The target is a tRNA-binding protein from Commensalibacter, or possibly one domain of it. The site combines strands and loops, with several aromatic side chains. The binder is a 113-residue nanobody, numbered sequentially along its chain.

Target sequence: MANPSPSFSFDIRAGTIIDATANSSLGSYLLKVNFGSIIGIRTCVLHTAPHIRAESLLEKHVCAIINFPEYKKNIKTLNTILLCMPDTHGHYVPIQPDHCIPNGGSLFS

Starting nanobody: QVQLQESGGGLVQPGGSLRLSCAASGTTYRLLYMGWYRQAPGKERELVASIVLNLGADYAESVEGRFTISRDNVKNTLYLQMNSLKPEDTAMYYCRDFMTGSWGQGTQVTVSS

Co-folded model of the target and the binder:
Amino acid sequence: MANPSPSFSFDIRAGTIIDATANSSLGSYLLKVNFGSIIGIRTCVLHTAPHIRAESLLEKHVCAIINFPEYKKNIKTLNTILLCMPDTHGHYVPIQPDHCIPNGGSLFS
Amino acid sequence: QVQLQESGGGLVQPGGSLRLSCAASGTTYRLLYMGWYRQAPGKERELVASIVLNLGADYAESVEGRFTISRDNVKNTLYLQMNSLKPEDTAMYYCRDFMTGSWGQGTQVTVSS
């Protein structure tokens, strides 16, 4: 009997952007996202439209995978991935809850 | 359960080009976080290029500007386009799925005149 491959399931949580800093190129931001007191603040990368200003990102509610395998981006080691979709111009837009969700709220709870 | 199979290696002259492919097979898995490594004789495996979801690619300094990683999630295939090849690029090239830790068997690239 063959061993099954390891399965991976994403832990997806709601959080709030509390900081956004321009990264290496236009439309690239390094975000700090608050996922509540247990999970804490995580760093995420966002590639979006070049005209989007950092201020417009603050306080937005987002969803993210918080248990992604560690990866390096811009010399930082990260483990959190924003859930995003491309718009009609190919710019990535974060997925947002319709209403305020407490930071750290789980997709599957 | 993910199986990775590289192809496209071979013998090429300096300045030439090759395109490596890595076909992924298994259950309903998508290529989320993938990379290409290489190993020259007597050296450790080194990461050459990686790609994460929609966050773009990262390259080792030694190949930046010459190599391009890409993926086709319809065909479940990872690619490495290698241009302006140098003898120093001679190595066994492996693809890796970082989500599962799986490795391919490797494909040899030899750059010599």
């Amino acid at each position: 009997m063959a061993n099954p491959s390891p399965s991976f399931s994403f832990d997806i949580r709601a959080g709030t952007i509390i900081d956004a800093t321009a990264n290496s190129s236009l439309g690239s931001y390094l975000l700090k996202v608050n996922f509540g007191s247990i999970i804490g603040i995580r760093t995420c990368v966002l590639h979006t439209a070049p005209h989007i200003r950092a201020e417009s990102l603050l306080e937005k509610h987002v969803c993210a995978i918080i248990n992604f395998p560690e990866y390096k981006k811009n010399i930082k080691t990260l483990n959190t991935i924003l859930l995003c979709m491309p718009d009609t111009h190919g710019h990535y837009v974060p997925i947002q809850p319709d209403h305020c969700i407490p930071n750290g709220g789980s997709l599957f709870s | 359960q993910v199986q990775l199979q590289e192809s496209g290696g071979g013998l090429v002259q300096p300045g030439g080009s090759l395109r490596l492919s890595c076909a992924a097979s298994g259950t309903t898995y998508r290529l989320l976080y993938m990379g290409w490594y290489r190993q020259a004789p007597g050296k450790e495996r080194e990461l050459v290029a990686s790609i994460v979801l929609n966050l773009g690619a990262d390259y080792a300094e030694s190949v930046e500007g010459r190599f391009t990683i890409s993926r086709d999630n319809v065909k479940n295939t990872l690619y490495l386009q290698m241009n302006s090849l140098k003898p120093e690029d001679t190595a066994m090239y492996y693809c890796r799925d970082f989500m599962t830790g799986s490795w391919g068997q490797g494909t040899q690239v030899t750059v010599s005149s």

All structures and binding effects here come from computation, not laboratory measurement. Each variant mutates the reference, the best nanobody so far, beginning with the starting design.

## Variant 1

The binder's Asn54, in CDR2, rests on target Tyr92, while its Met99, in CDR3, lies against target Phe8, Phe10, Phe68 and Pro69. Does mutating asparagine 54 to isoleucine and methionine 99 to phenylalanine reduce binding?

Prediction: Yes, it reduces it sharply, and no reliable pose emerges. A rigid ring may fit the aromatic cluster less well than flexible methionine, but either mutation could be responsible.

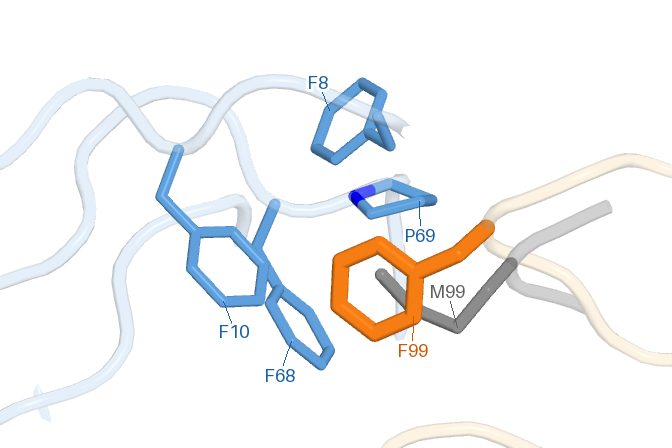
Methionine 99 to phenylalanine beside target Phe8, Phe10, Phe68 and Pro69, with the old side chain gray, the new one orange and target residues blue. Only one of the repeated predictions is pictured each time, with dashes for its possible hydrogen bonds; the text goes by what most predictions agree on, which may be fewer bonds.

## Variant 2

The binder's Leu32, in CDR1, shares target Phe10 with Met99. After mutating leucine 32 to isoleucine and methionine 99 to glycine, does binding go down?

Prediction: Yes, it goes far down, with no dependable placement. Glycine has no side chain to cover the target's phenylalanines, making it the likelier cause.

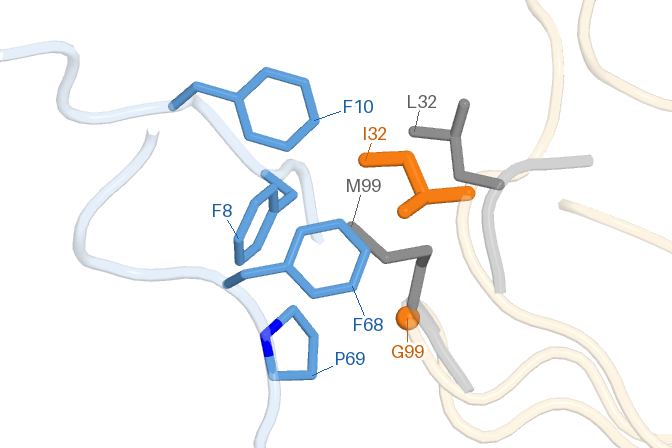
Methionine 99 to glycine and leucine 32 to isoleucine, overlaid on the earlier pose near target Phe8, Phe10 and Phe68.

## Variant 3

The binder's Asn54 touches target Tyr92, and its Gly56, also in CDR2, only grazes target Lys73. Would asparagine 54 to proline with glycine 56 to leucine give a better binder?

Prediction: No, a worse binder. Leu56 reaches target Val45 and Tyr71, but Pro54 hardly meets Tyr92. The pose shifts, and the binder's Leu53 leaves target Phe68 and Ile81. Proline's constrained backbone may distort the loop.

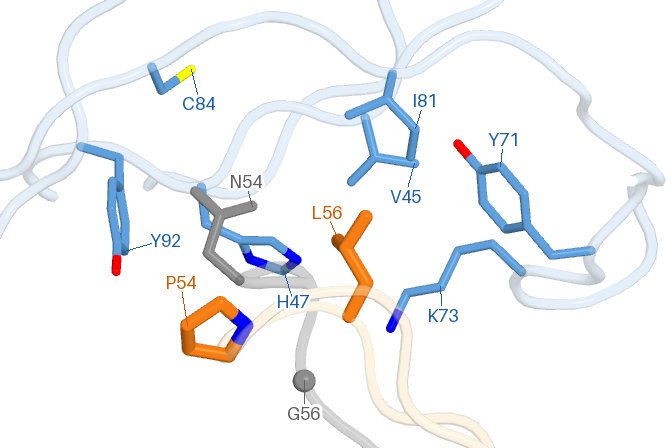
Glycine 56 to leucine and asparagine 54 to proline near target Val45, Tyr71 and Tyr92.

## Variant 4

The binder's Tyr29, in CDR1, has no lasting target contact, whereas its Asn54 sits against target Tyr92. Does tyrosine 29 to phenylalanine with asparagine 54 to proline reduce binding?

Prediction: Yes, greatly, and the docking becomes uncertain. Proline is the stronger suspect, since it changes an interface residue and appears in both this loss and the previous one.

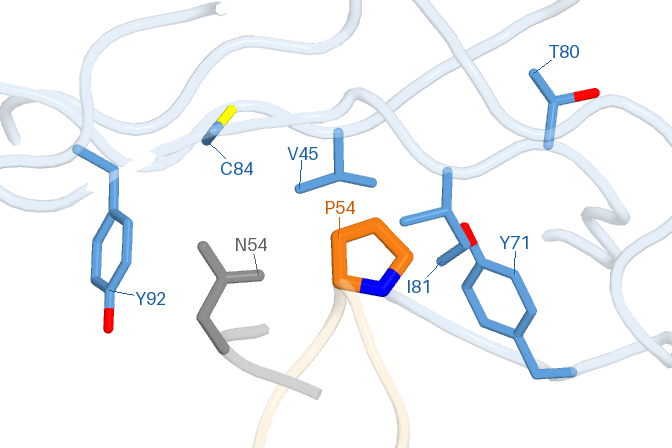
Asparagine 54 to proline, overlaid on the earlier pose near target Ile81, Cys84 and Tyr92.

## Variant 5

The binder's Tyr29 lacks a steady partner. Its Leu55, in CDR2, contacts target Val45, His47 and Tyr71, with backbone hydrogen bonds to His47 and Lys73. After tyrosine 29 to phenylalanine and leucine 55 to alanine, does binding drop?

Prediction: No, it rises instead, and this becomes the reference. Phe29 just brushes target Ala2, while Ala55 keeps Val45, Tyr71 and both hydrogen bonds. The binder's Asn54 now hydrogen-bonds to the backbone of target Leu82, and its Ala57 backbone to target Lys73, although Asp58 loses its salt bridge to that lysine. A smaller side chain may let CDR2 settle closer, but neither mutation is tested alone.

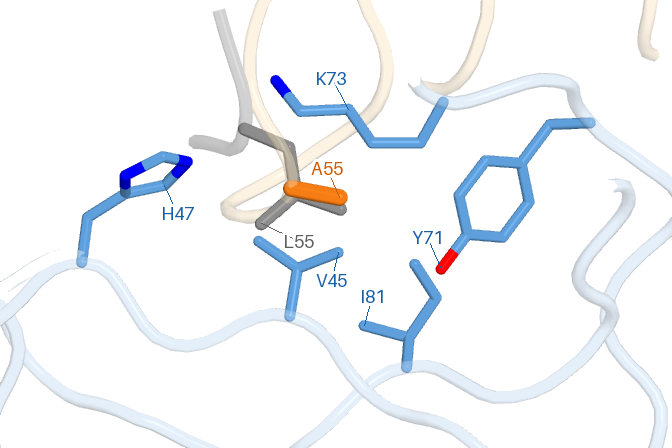
Leucine 55 to alanine beside target Val45, His47, Tyr71 and Lys73.

## Variant 6

The binder's Gly56 skims target Lys73, and its Met99 now touches target Phe8, Phe68 and Pro69. Would glycine 56 to leucine with methionine 99 to glycine improve the binder?

Prediction: No, it is far worse, without a trustworthy pose. Both variants carrying Gly99 fare this way, suggesting that the aromatic patch needs a side chain against it.

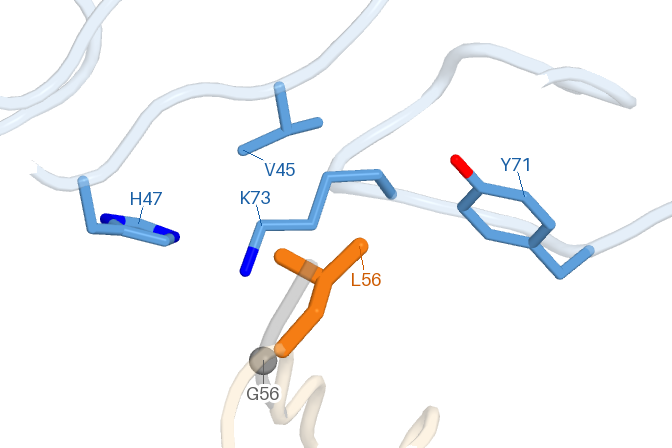
Glycine 56 to leucine, overlaid on the earlier pose near target Val45, His47, Tyr71 and Lys73.

## Variant 7

The binder's Thr28, in CDR1, makes no consistent contact, and its Gly56 scarcely reaches target Lys73. Does threonine 28 to isoleucine with glycine 56 to leucine weaken binding?

Prediction: No, it strengthens it, and both mutations enter the reference. Ile28 stays out of contact, while Leu56 covers target Val45 and His47. The pose shifts: the binder's Ala55 leaves those residues and Tyr71, its Val52 gains target Ile81, and its Asp58 settles against target Lys72 and Lys73. Added hydrophobic packing at 56 is a plausible reason, perhaps masked earlier by Pro54 or Gly99, though Ile28 could contribute indirectly.

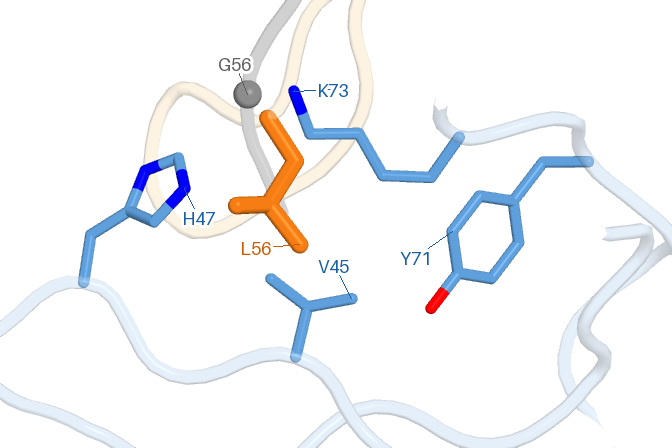
Glycine 56 to leucine beside target Val45, His47, Tyr71 and Lys73.

## Variant 8

The binder's Tyr33, in CDR1, lies along target Phe68, Pro69, Glu70 and Tyr71 and hydrogen-bonds to the Glu70 backbone. Its Leu56 covers target Val45 and His47. After tyrosine 33 to tryptophan and leucine 56 to glycine, does binding go down?

Prediction: Yes, steeply, and no convincing pose remains. Tryptophan is bulkier and lacks tyrosine's hydroxyl, while glycine removes hydrophobic surface, so both may hurt.

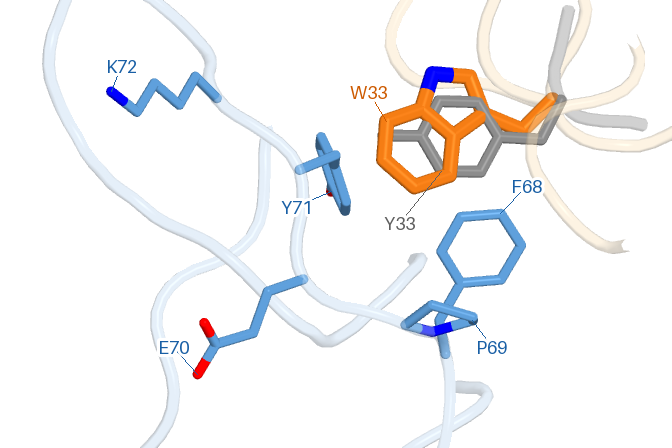
Tyrosine 33 to tryptophan beside target Phe68, Pro69, Glu70 and Tyr71.

## Variant 9

The binder's Asn54 bonds to the backbone of target Leu82 and touches Cys84 and Tyr92. Its Met99 meets target Phe8 and Pro69. Would asparagine 54 to leucine with methionine 99 to valine make a better binder?

Prediction: No, a much worse one, with no reliable docking. Leucine's side chain cannot hydrogen-bond, and valine has less reach than methionine. Either could explain the loss.

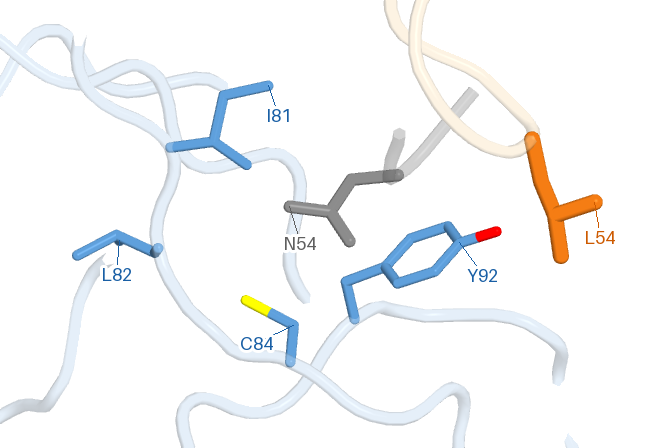
Asparagine 54 to leucine, overlaid on the earlier pose near target Leu82, Cys84 and Tyr92.

## Variant 10

The binder's Leu56 rests on target Val45 and His47, and its Met99 on target Phe8 and Pro69. Does leucine 56 to glycine with methionine 99 to leucine reduce binding?

Prediction: Yes, by a large margin. Gly56 only grazes target His47 and Lys73, and the binder's Leu53, Asn54 and Asp58 each lose a contact. Leu99 keeps methionine's partners and adds target Phe68, so its contacts reveal no defect. Weakened CDR2 packing probably contributes.

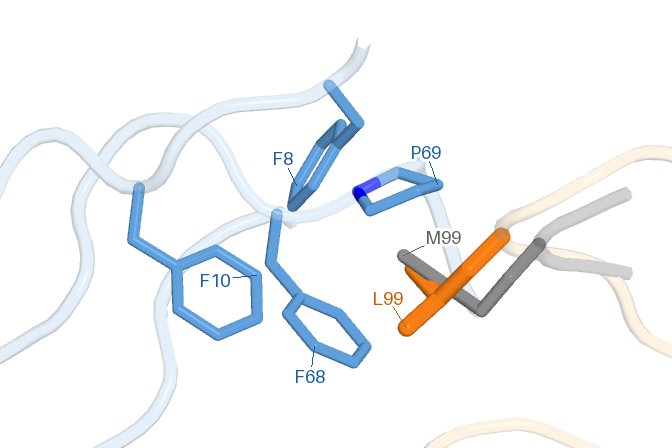
Methionine 99 to leucine beside target Phe8, Phe10, Phe68 and Pro69.

## Variant 11

The binder's Met34, in CDR1, has no stable target contact, while its Leu56 touches target Val45 and His47. After methionine 34 to leucine and leucine 56 to glycine, does binding fall?

Prediction: Yes, it falls. Leu34 also stays off the target, and Gly56 barely reaches it. The binder's Ala55 returns to target Val45, but its Val52 loses target Ile81 and its Asp58 loses target Lys73. This points to the value of a side chain at 56. The steeper previous loss hints that Leu99 carries its own cost.

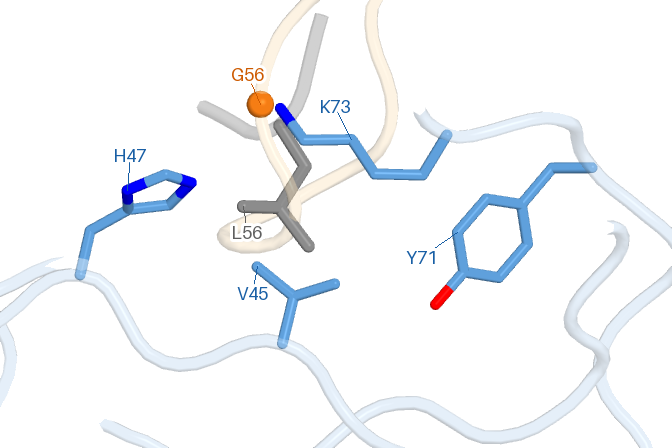
Leucine 56 to glycine beside target Val45, His47, Tyr71 and Lys73.

## Variant 12

The binder's Ala55 now touches target Tyr92, with Leu56 on target Val45 and His47. Would alanine 55 to leucine with leucine 56 to glycine give a better binder?

Prediction: No, a far worse binder. Leu55 returns to target Val45 and Tyr71, Gly56 just skims target Lys73, and the salt bridge from the binder's Asp58 reappears. However, its Asn54 loses target Leu82 and Cys84. The loop seems to fit better with its bulk at 56 than at 55.

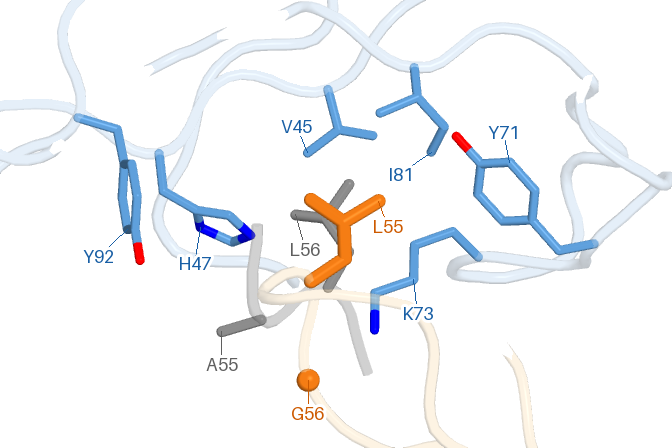
Alanine 55 to leucine and leucine 56 to glycine near target Val45, Tyr71, Lys73 and Tyr92.

## Variant 13

The binder's Leu32 contacts target Phe10, and its Leu56 contacts target Val45 and His47. Does leucine 32 to isoleucine with leucine 56 to isoleucine reduce binding?

Prediction: No, it increases it, making this the reference. Ile32 switches to target Phe68, and Ile56 keeps only Val45. Isoleucine branches nearer the backbone and may fit more snugly, but the contacts do not clearly explain the gain or show which mutation supplies it.

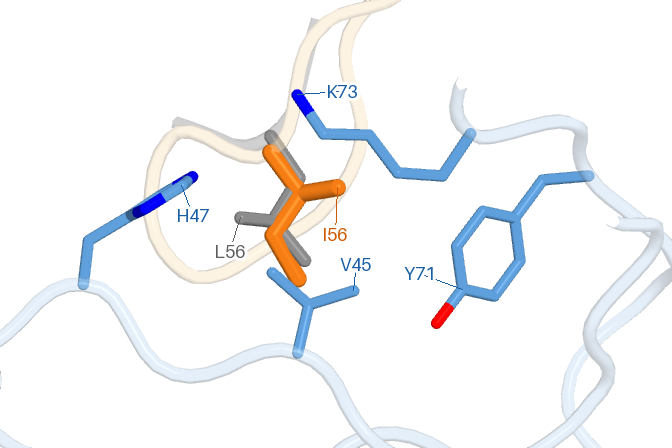
Leucine 56 to isoleucine beside target Val45, His47, Tyr71 and Lys73.

## Variant 14

The binder's Ile32 rests on target Phe68, and its Asn54 engages target Leu82, Cys84 and Tyr92. After isoleucine 32 to threonine and asparagine 54 to phenylalanine, does binding go down?

Prediction: Yes, a long way. Thr32 hardly touches target Phe68, which the binder's Leu53 also loses. Phe54 keeps Tyr92 but gives up Cys84 and the Leu82 hydrogen bond. Weaker hydrophobic packing and the missing bond probably both matter.

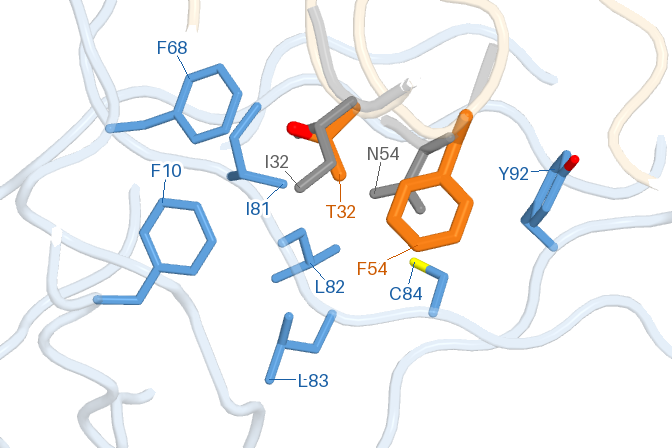
Asparagine 54 to phenylalanine and isoleucine 32 to threonine near target Phe68, Leu82, Cys84 and Tyr92.

## Variant 15

The binder's Tyr33 spans target Phe68 through Tyr71, and its Val52, in CDR2, contacts target Phe68, Tyr71 and Ile81. Would tyrosine 33 to arginine with valine 52 to aspartate improve the binder?

Prediction: No, it is much worse, with no credible pose. Both mutations bring charge to a largely nonpolar surface, where shedding water is likely costly.

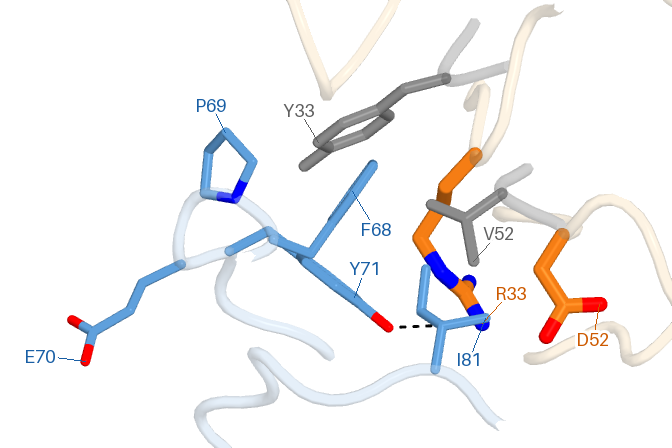
Tyrosine 33 to arginine and valine 52 to aspartate near target Phe68, Glu70, Tyr71 and Ile81.

## Variant 16

The binder's Tyr33 and Val52 share target Phe68 and Tyr71, and Tyr33 bonds to the target's Glu70 backbone. Does tyrosine 33 to leucine with valine 52 to isoleucine reduce binding?

Prediction: Yes, severely, and the pose is again unresolved. Hydrophobicity alone seems insufficient: leucine lacks tyrosine's ring and hydroxyl, and isoleucine may crowd valine's space.

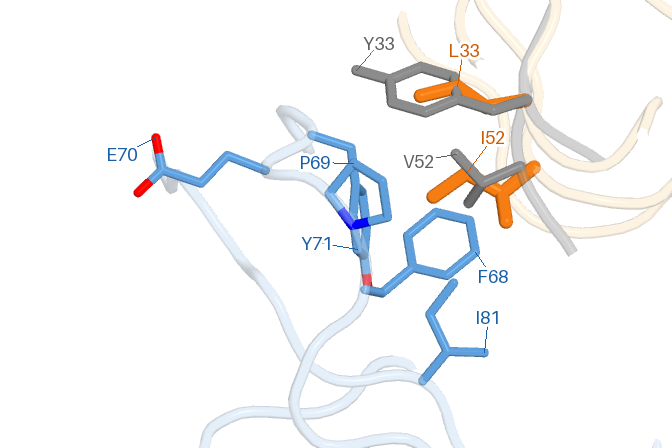
Tyrosine 33 to leucine and valine 52 to isoleucine, overlaid on the earlier pose near target Phe68, Glu70, Tyr71 and Ile81.

## The resulting design

Variant 13 is the best overall, predicted to bind far better than the start, with a confidently modelled interface. It carries Ile28, Phe29, Ile32, Ala55 and Ile56.

Final nanobody: QVQLQESGGGLVQPGGSLRLSCAASGTIFRLIYMGWYRQAPGKERELVASIVLNAIADYAESVEGRFTISRDNVKNTLYLQMNSLKPEDTAMYYCRDFMTGSWGQGTQVTVSS

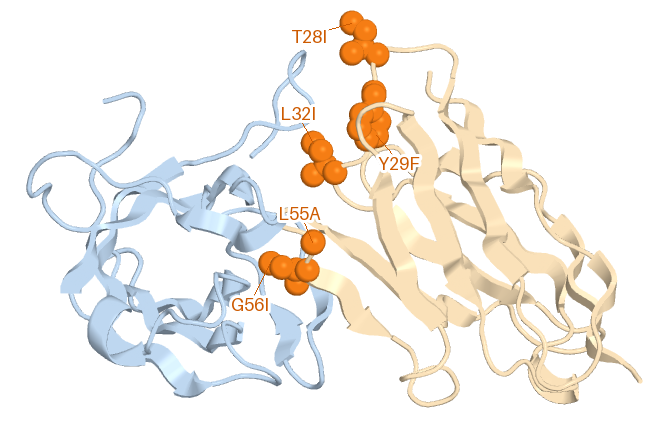
The whole final complex, with the target pale blue, the binder pale orange and side chains that differ from the start as orange spheres.

## What this target wants

The predictions favor hydrophobic cover around target Phe68, supplied by the binder's Ile32, Tyr33, Val52 and Leu53. Tyrosine at 33 also offers a hydrogen bond to the target's Glu70 backbone, and flexible methionine at 99 suits target Phe8 and Pro69.

Along the rest of CDR2, they favor asparagine at 54 for the backbone of target Leu82, small alanine at 55 beside target Tyr92, and isoleucine or leucine at 56 against target Val45. The binder's Ala57 backbone and Asp58 engage target Lys72 through Asn74, with no apparent need for a salt bridge.

They disfavor glycine at 56, proline or hydrophobic replacements at 54, charge at 33 and 52, and every tested replacement of Tyr33 or Met99. Because all mutations come in pairs, these single-position preferences remain inferences.